# Minibinder variants against RNA polymerase sigma factor RpoE

The target is RNA polymerase sigma factor RpoE from Planctomycetia.

Target sequence, possibly a single domain: MDTTSVSLLRRLQQPHEETAWQRFVDLYAPLVFHWGKRQGLRVEDAADLVQEVMATLVEKLPQFQYDPQRRFRGWLRTITRSKANDLHRRNKALPQTGQEQSLQNVSAAEGDLFEEAEYGRFLIRQAMMLSQTEFPPHYWQASWKQIVEGLSVAQTARDLNISPTAVRVAKYRVLNHLRNELEGLLE

Starting binder sequence: FSDADLATEGGRRRYRAILKKNAPFLIVFLRRIDERLRKIANGDLSGPWQWAFADIASRIAALKDLMKE

The two are predicted to dock like this:
């Protein structure tokens, strides 16, 4: 039997899940866009990349099968790279100038949003931004200050005039909720 | 669909049928992408952003036309 809530990934694999896909776009469109920008893509190309990747995921995600060697993050990375390369070929229509700027060199130097730690931080930040109204304001504020602003428990407790215990509980509850929603996606 | 699938008339016909069947969903989906990209742009109305928004609008119009067939 399902838990009290079904993860976003499971909802995306079911028919008639328009709301799940809207949520997915909210989370992942910024990730794909900024990844493309870090690869050196122009704005219009990064926007095209978002559209191409999301369209591909609509087609392929219902058949995504969890595999210890093919986690969602890596699978998405492969798709995103493939679409970025397709866009490169299309925008470099013949006759070729012959000299393609090395986009791989730039992206390697600037940090890869699909790297495990970067990916997780980006998605948690996005999910927190999208879920602000789902929590009591002080739970959200305490979590935001610790996770996004990097403040200590003591600093956060002082800023919000609540106990350090309340600060820790707030972070735990917010992160636990988000990790349940994002089950399978953070890996 | 692969390039090989789309190289044949039958493959192109199947692809269009799938797009037509899913067009209402794809239109809502593209509108959500447009909303997210406009938020990323944060009011930037420069030419590159206008091209990006025009491209999304064009894809939505094509899906609407396909639904009329």
């Amino acid at each position: 039997m399902d838990t009290t809530s079904v993860s976003l990934l499971r909802r995306l694999q079911q028919p008639h899940e328009e709301t799940a896909w809207q949520r997915f776009v909210d989370l992942y469109a910024p990730l794909v866009f900024h990844w493309g920008k870090r690869q050196g893509l122009r704005v219009e190309d990064a926007a095209d990349l978002v559209q191409e990747v999301m369209a591909t995921l609509v087609e392929k995600l219902p058949q995504f099968q969890y595999d210890p060697q093919r986690r969602f993050r890596g699978w998405l990375r492969t798709i995103t790279r493939s679409k970025a390369n397709d866009l490169h070929r299309r925008n470099k229509a013949l006759p070729q100038t012959g000299q393609e700027q090395s986009l791989q060199n730039v992206s390697a130097a600037e940090g890869d949003l699909f790297e495990e730690a970067e990916y997780g931080r980006f998605l948690i930040r996005q999910a927190m931004m999208l879920s602000q109204t789902e929590f009591p304001p002080h739970y959200w504020q305490a979590s935001w200050k610790q996770i996004v602003e990097g403040l200590s428990v003591a600093q956060t407790a002082r800023d919000l005039n609540i106990s350090p215990t309340a600060v820790r509980v707030a972070k735990y509850r917010v992160l636990n909720h988000l990790r349940n929603e994002l089950e399978g996606l953070l890996e | 669909f692969s390039d090989a699938d789309l190289a044949t008339e039958g493959g192109r016909r199947r692809y269009r049928a799938i797009l037509k069947k899913n067009a209402p969903f794809l239109i809502v989906f593209l509108r959500r992408i447009d909303e997210r990209l406009r938020k990323i742009a944060n009011g930037d109305l420069s030419g590159p952003w206008q091209w990006a928004f025009a491209d999304i609008a064009s894809r939505i119009a094509a899906l609407k036309d396909l639904m009329k067939e």

All structures and outcomes here are computed predictions, and none has been checked by experiment.

## 1. Position 59

In the starting design, the first reference, binder R59 hydrogen-bonds to target Q51. What does R to Y at position 59 do?

The predicted loss is large, and the candidate has no reliable bound pose. Tyrosine probably cannot reproduce the flexible reach and positive charge of arginine.

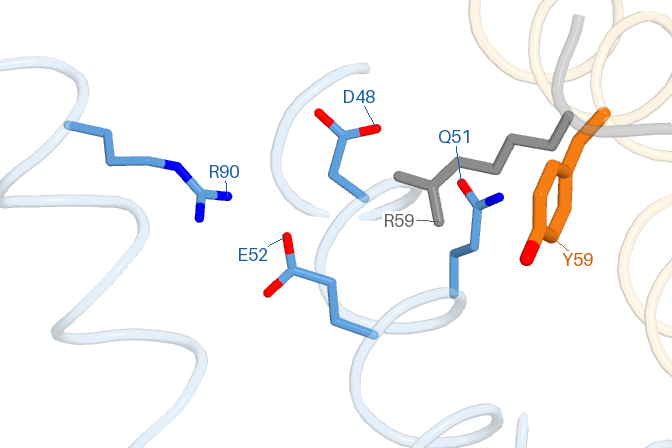
R to Y at position 59, with the old side chain in gray, the new one in orange, and target D48, Q51, E52 and R90 in blue. Only one of the repeated predictions is pictured each time, with dashes for its possible hydrogen bonds; the text goes by what most predictions agree on, which may be fewer bonds.

## 2. Position 56

Binder I56, on helix 3, rests against target Q51. How does I to H at position 56 rank?

It ranks worse than the reference, and its placement is uncertain. A polar ring may fit this spot less well than a branched hydrocarbon.

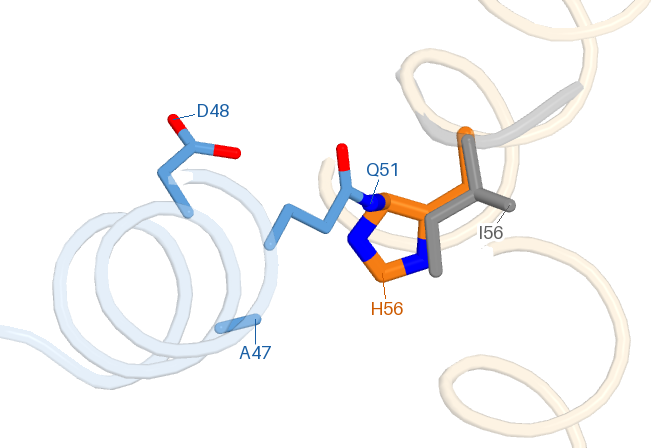
I to H at position 56, near target A47, D48 and Q51.

## 3. Position 56

Given the same contact with target Q51, what about I to E at position 56?

This replacement is also expected to hurt, and no dependable pose emerges. Together with histidine, it suggests that the position prefers a nonpolar side chain.

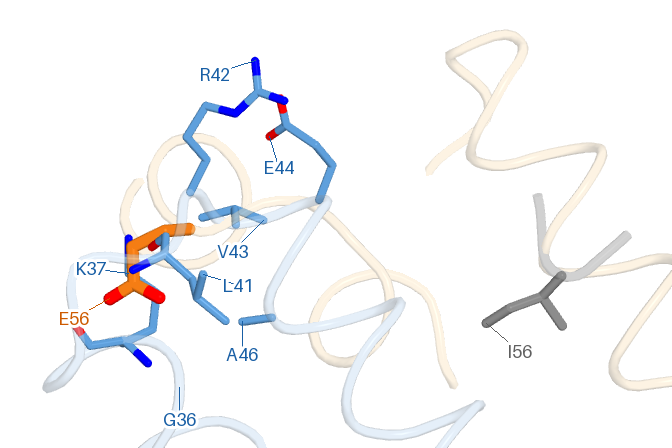
I to E at position 56, laid onto the earlier design's pose, with target residues including K37, V43 and E44.

## 4. Position 37

On helix 2, binder L37 touches target F33 and A47. What follows from L to Y at position 37?

The calculation disfavors it and cannot settle on a bound arrangement. Tyrosine may be too long or too polar for this hydrophobic patch.

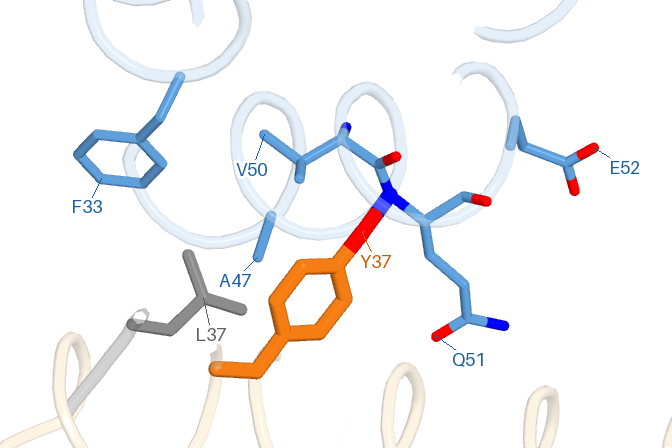
L to Y at position 37, near target F33, A47 and V50.

## 5. Position 18

Binder I18, on helix 2, makes no lasting contact with the target. How does I to F at position 18 fare?

It brings a predicted gain and becomes the reference. Binder F18 lies against target E59, probably because the ring spans a gap that isoleucine cannot. Elsewhere, binder F1 also settles against E59, while binder D3 approaches the similarly charged target D86.

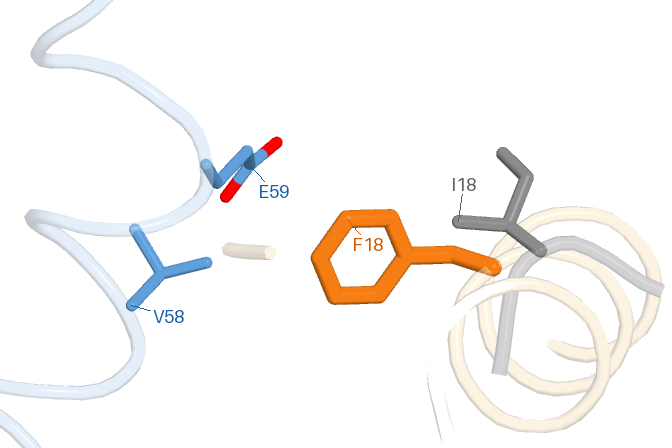
I to F at position 18, beside target V58 and E59.

## 6. Position 49

Binder W49, on helix 3, leans on target F33 and V43. What is expected of W to M at position 49?

The candidate ranks far worse, with no trustworthy pose. Methionine is hydrophobic too, so the patch seems to need the breadth or rigidity of tryptophan.

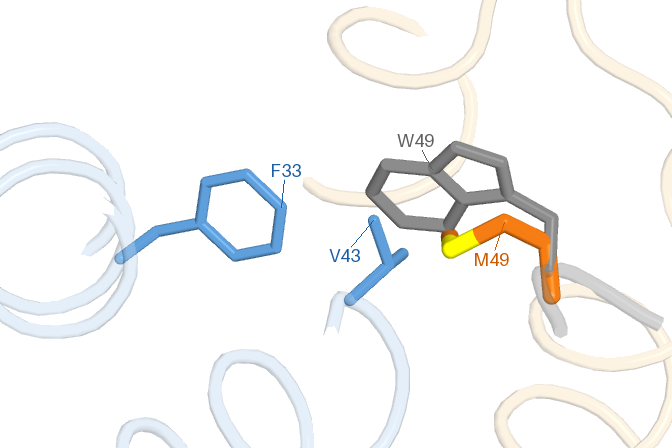
W to M at position 49, beside target F33 and V43.

## 7. Position 1

Binder F1, in the terminal loop, touches target E59 and forms a backbone hydrogen bond with it. Does F to M at position 1 matter?

It is expected to hurt. Binder M1 makes a backbone hydrogen bond with target K83 instead, and binder L26 picks up target V58. These apparently do not repay the lost contacts with E59.

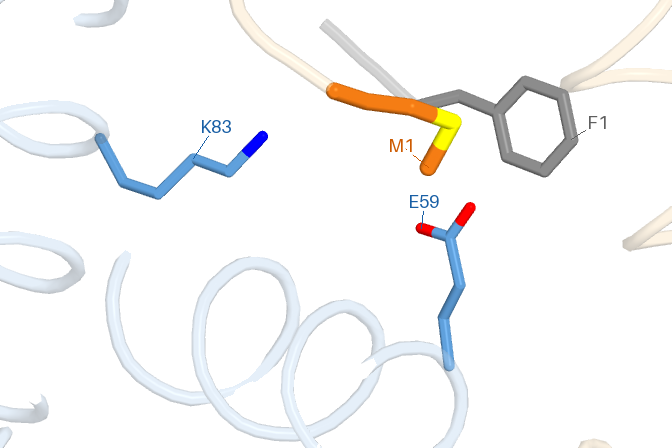
F to M at position 1, with target E59 and K83.

## 8. Position 32

Binder R32, on helix 2, lies along target Q22 and V25 and forms a salt bridge with D26. How does R to Q at position 32 compare?

The result is a predicted loss. Glutamine keeps the packing and hydrogen-bonds to target D26, which points to the missing charge as the likely cost.

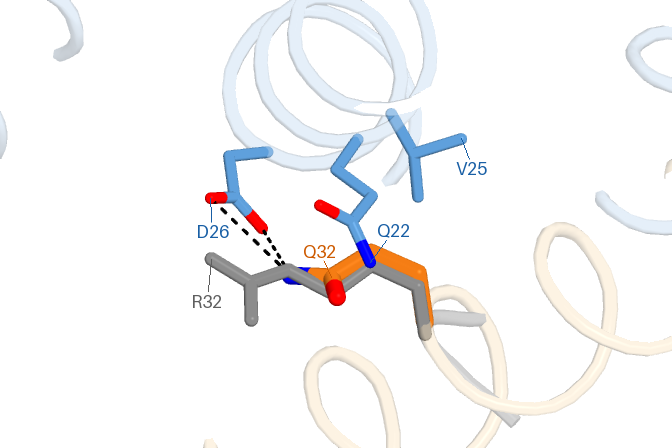
R to Q at position 32, with target Q22, V25 and D26.

## 9. Position 18

The ring of binder F18 sits against target E59. What happens with F to R at position 18?

It ranks worse, even though binder R18 forms a salt bridge with target E59. Charged groups pay a price for shedding water, so aromatic packing may be worth more here.

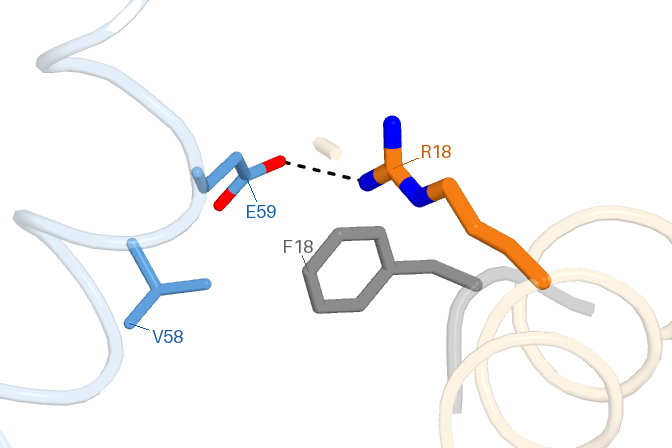
F to R at position 18, beside target V58 and E59.

## 10. Position 3

Binder D3, on helix 1, is close to the acidic target D86 and forms a salt bridge with target R89. What is the net effect of D to S at position 3?

The calculation disfavors it. Serine holds no steady contact with the target, suggesting that the salt bridge outweighs the repulsion.

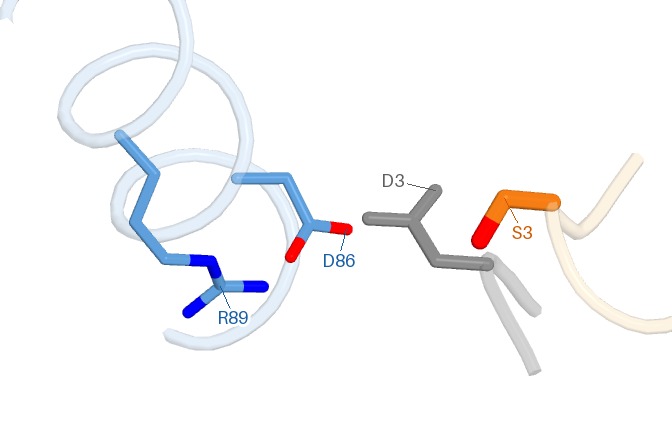
D to S at position 3, with target D86 and R89.

## 11. Position 40

Binder I40, on helix 2, meets target P30 and F33. Where does I to Y at position 40 rank?

It falls far below the reference and cannot be placed with confidence. As at position 37, a bulky ring with a polar tip may crowd the surface around target F33.

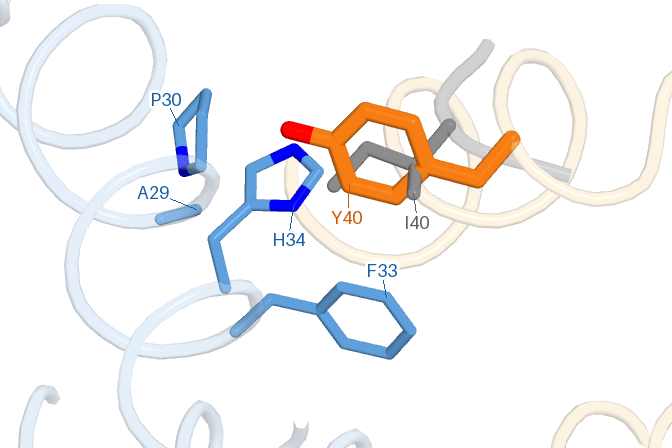
I to Y at position 40, near target P30, F33 and H34.

## 12. Position 25

Binder F25, on helix 2, contacts target E18, W21 and V58. What comes of F to L at position 25?

The predicted gain is large, and this candidate becomes the reference. Leucine keeps target W21 and V58 but leaves E18. Binder F18 and N22 now reach target V58, and binder L26 reaches target A55, while binder I33 and I56 release target V25 and Q51, respectively. The smaller side chain may let this part of the helix sit closer.

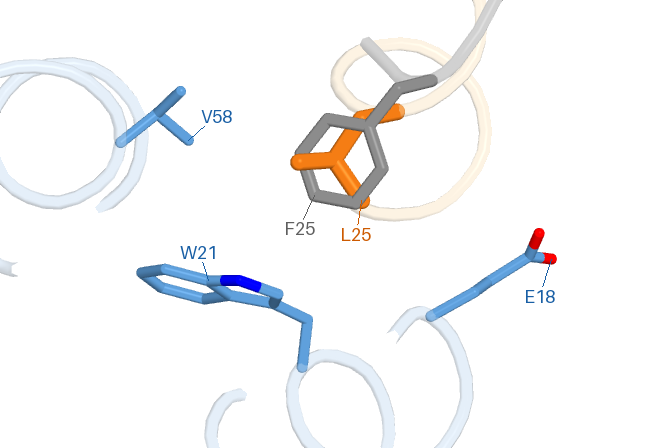
F to L at position 25, with target E18, W21 and V58.

## 13. Position 26

Binder L26, on helix 2, touches target A55. What does L to F at position 26 change?

The ranking is essentially level, so the reference keeps leucine. The ring covers target A55 and V58, and binder R36 gains target P30, but binder I33 loses target M54. These shifts may cancel out.

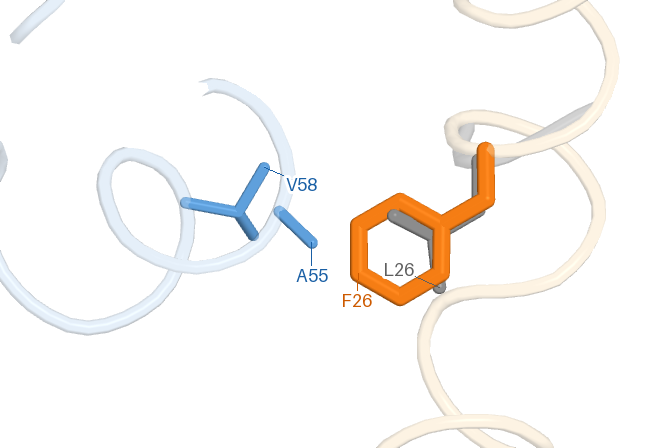
L to F at position 26, beside target A55 and V58.

## 14. Position 1

Binder F1 now rests on target E59 and has backbone hydrogen bonds with both E59 and K83. How does F to M at position 1 fare in this reference?

It is strongly disfavored. Methionine retains only the bond with target K83, although binder I56 regains target Q51. Again, the ring seems to hold the terminus against target E59.

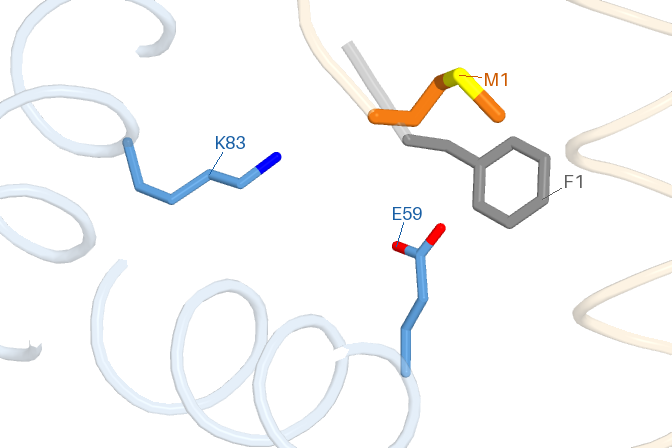
F to M at position 1, near target E59 and K83.

## 15. Position 26

With binder L26 against target A55, what is the effect of L to W at position 26?

It is expected to hurt considerably. Tryptophan contacts target M54 and A55, but binder F1 loses its packing with target E59 and its bond with K83, and binder D3 moves away from target D86. Phenylalanine is tolerated here, so the larger ring may be pushing the binder out of position.

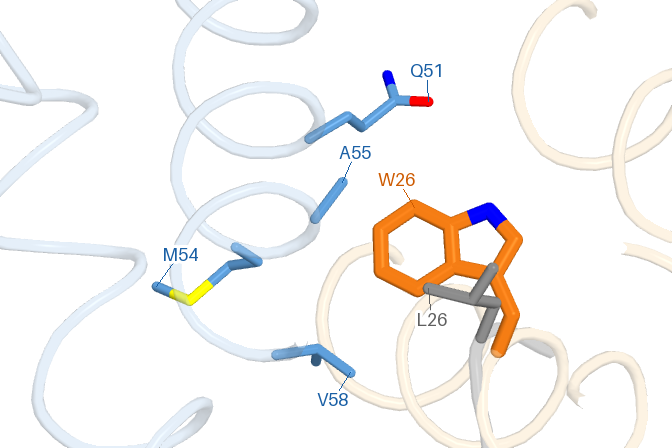
L to W at position 26, with target Q51, M54, A55 and V58.

## 16. Position 32

Binder R32 still touches target Q22 and V25 and pairs with D26. What about R to N at position 32?

The predicted loss is large. Asparagine keeps target Q22 and V25 but does not engage D26; binder I56 regains target Q51. Neutral like glutamine and shorter still, asparagine probably lacks both the charge and the reach.

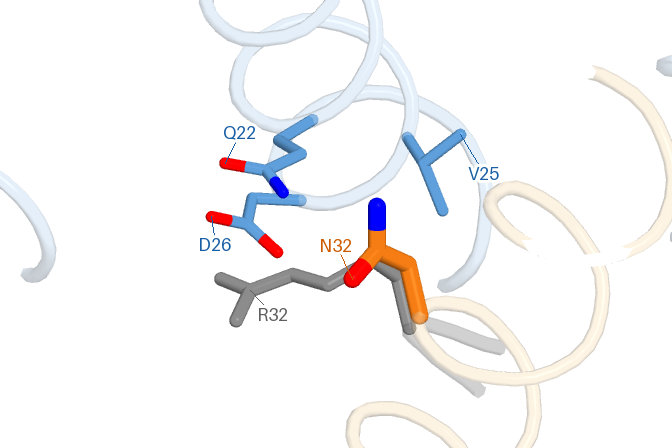
R to N at position 32, with target Q22, V25 and D26.

## 17. Position 29

Binder F29, on helix 2, sits among target W21, V25, M54 and V58. How does F to I at position 29 rank?

It ranks better and becomes the reference. Isoleucine itself touches only target W21 and M54, but binder L25, L26 and I33 gain target E18, V58 and V25, respectively, while binder R36 loses target A29. Less bulk here may let the neighbors pack more closely.

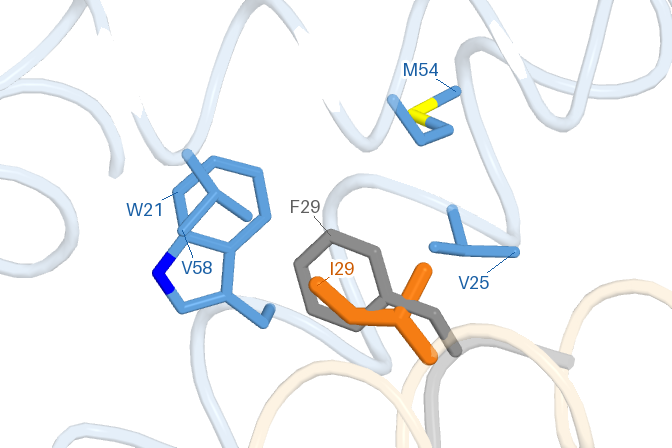
F to I at position 29, among target W21, V25, M54 and V58.

## 18. Position 57

Binder A57, on helix 3, has no persistent target contact. What does A to E at position 57 do?

The prediction is about unchanged, and the reference keeps alanine. Glutamate makes no steady contact either, probably because the position lies outside the interface.

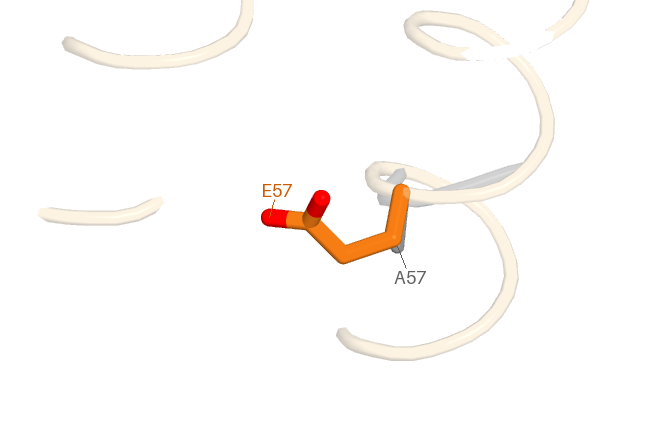
A to E at position 57, with no target residue close enough to draw.

## What the predictions favor

The best design ranks far better than the start. It carries I to F at position 18, F to L at position 25 and F to I at position 29.

Final binder sequence: FSDADLATEGGRRRYRAFLKKNAPLLIVILRRIDERLRKIANGDLSGPWQWAFADIASRIAALKDLMKE

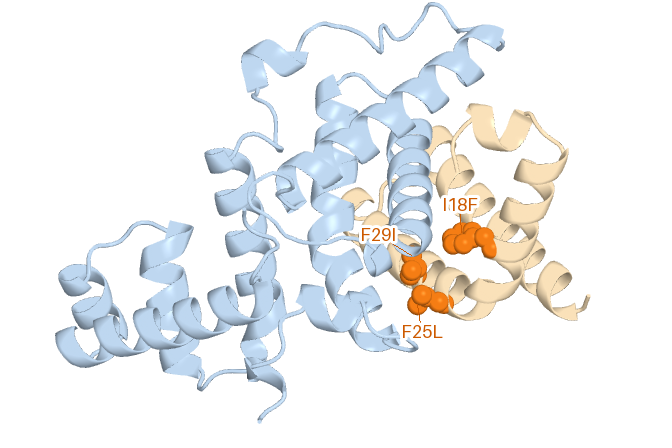
The final complex, with the target in pale blue, the binder in pale orange, and side chains that differ from the start as orange spheres.

The predictions favor a hydrophobic face on binder helix 2, sized to fit the target. Leucine at 25 and isoleucine at 29 suit the patch formed by target W21, M54 and V58 better than phenylalanine does, and position 26 accepts leucine or phenylalanine. Around target F33, the preference is for aliphatic binder L37 and I40 alongside the broad ring of W49. Near target E59, phenylalanine is favored at binder positions 1 and 18.

Charge appears to matter at particular sites. In the final model, binder R32 pairs with target D26, and binder D3 with target R89 and R90. Binder R59 pairs with target D48 and E52 and hydrogen-bonds to Q51, against which the nonpolar binder I56 also rests.

The calculations advise against tyrosine at binder positions 37, 40 or 59, tryptophan at 26, methionine at 1 or 49, histidine or glutamate at 56, arginine at 18, and neutral polar replacements at 3 or 32.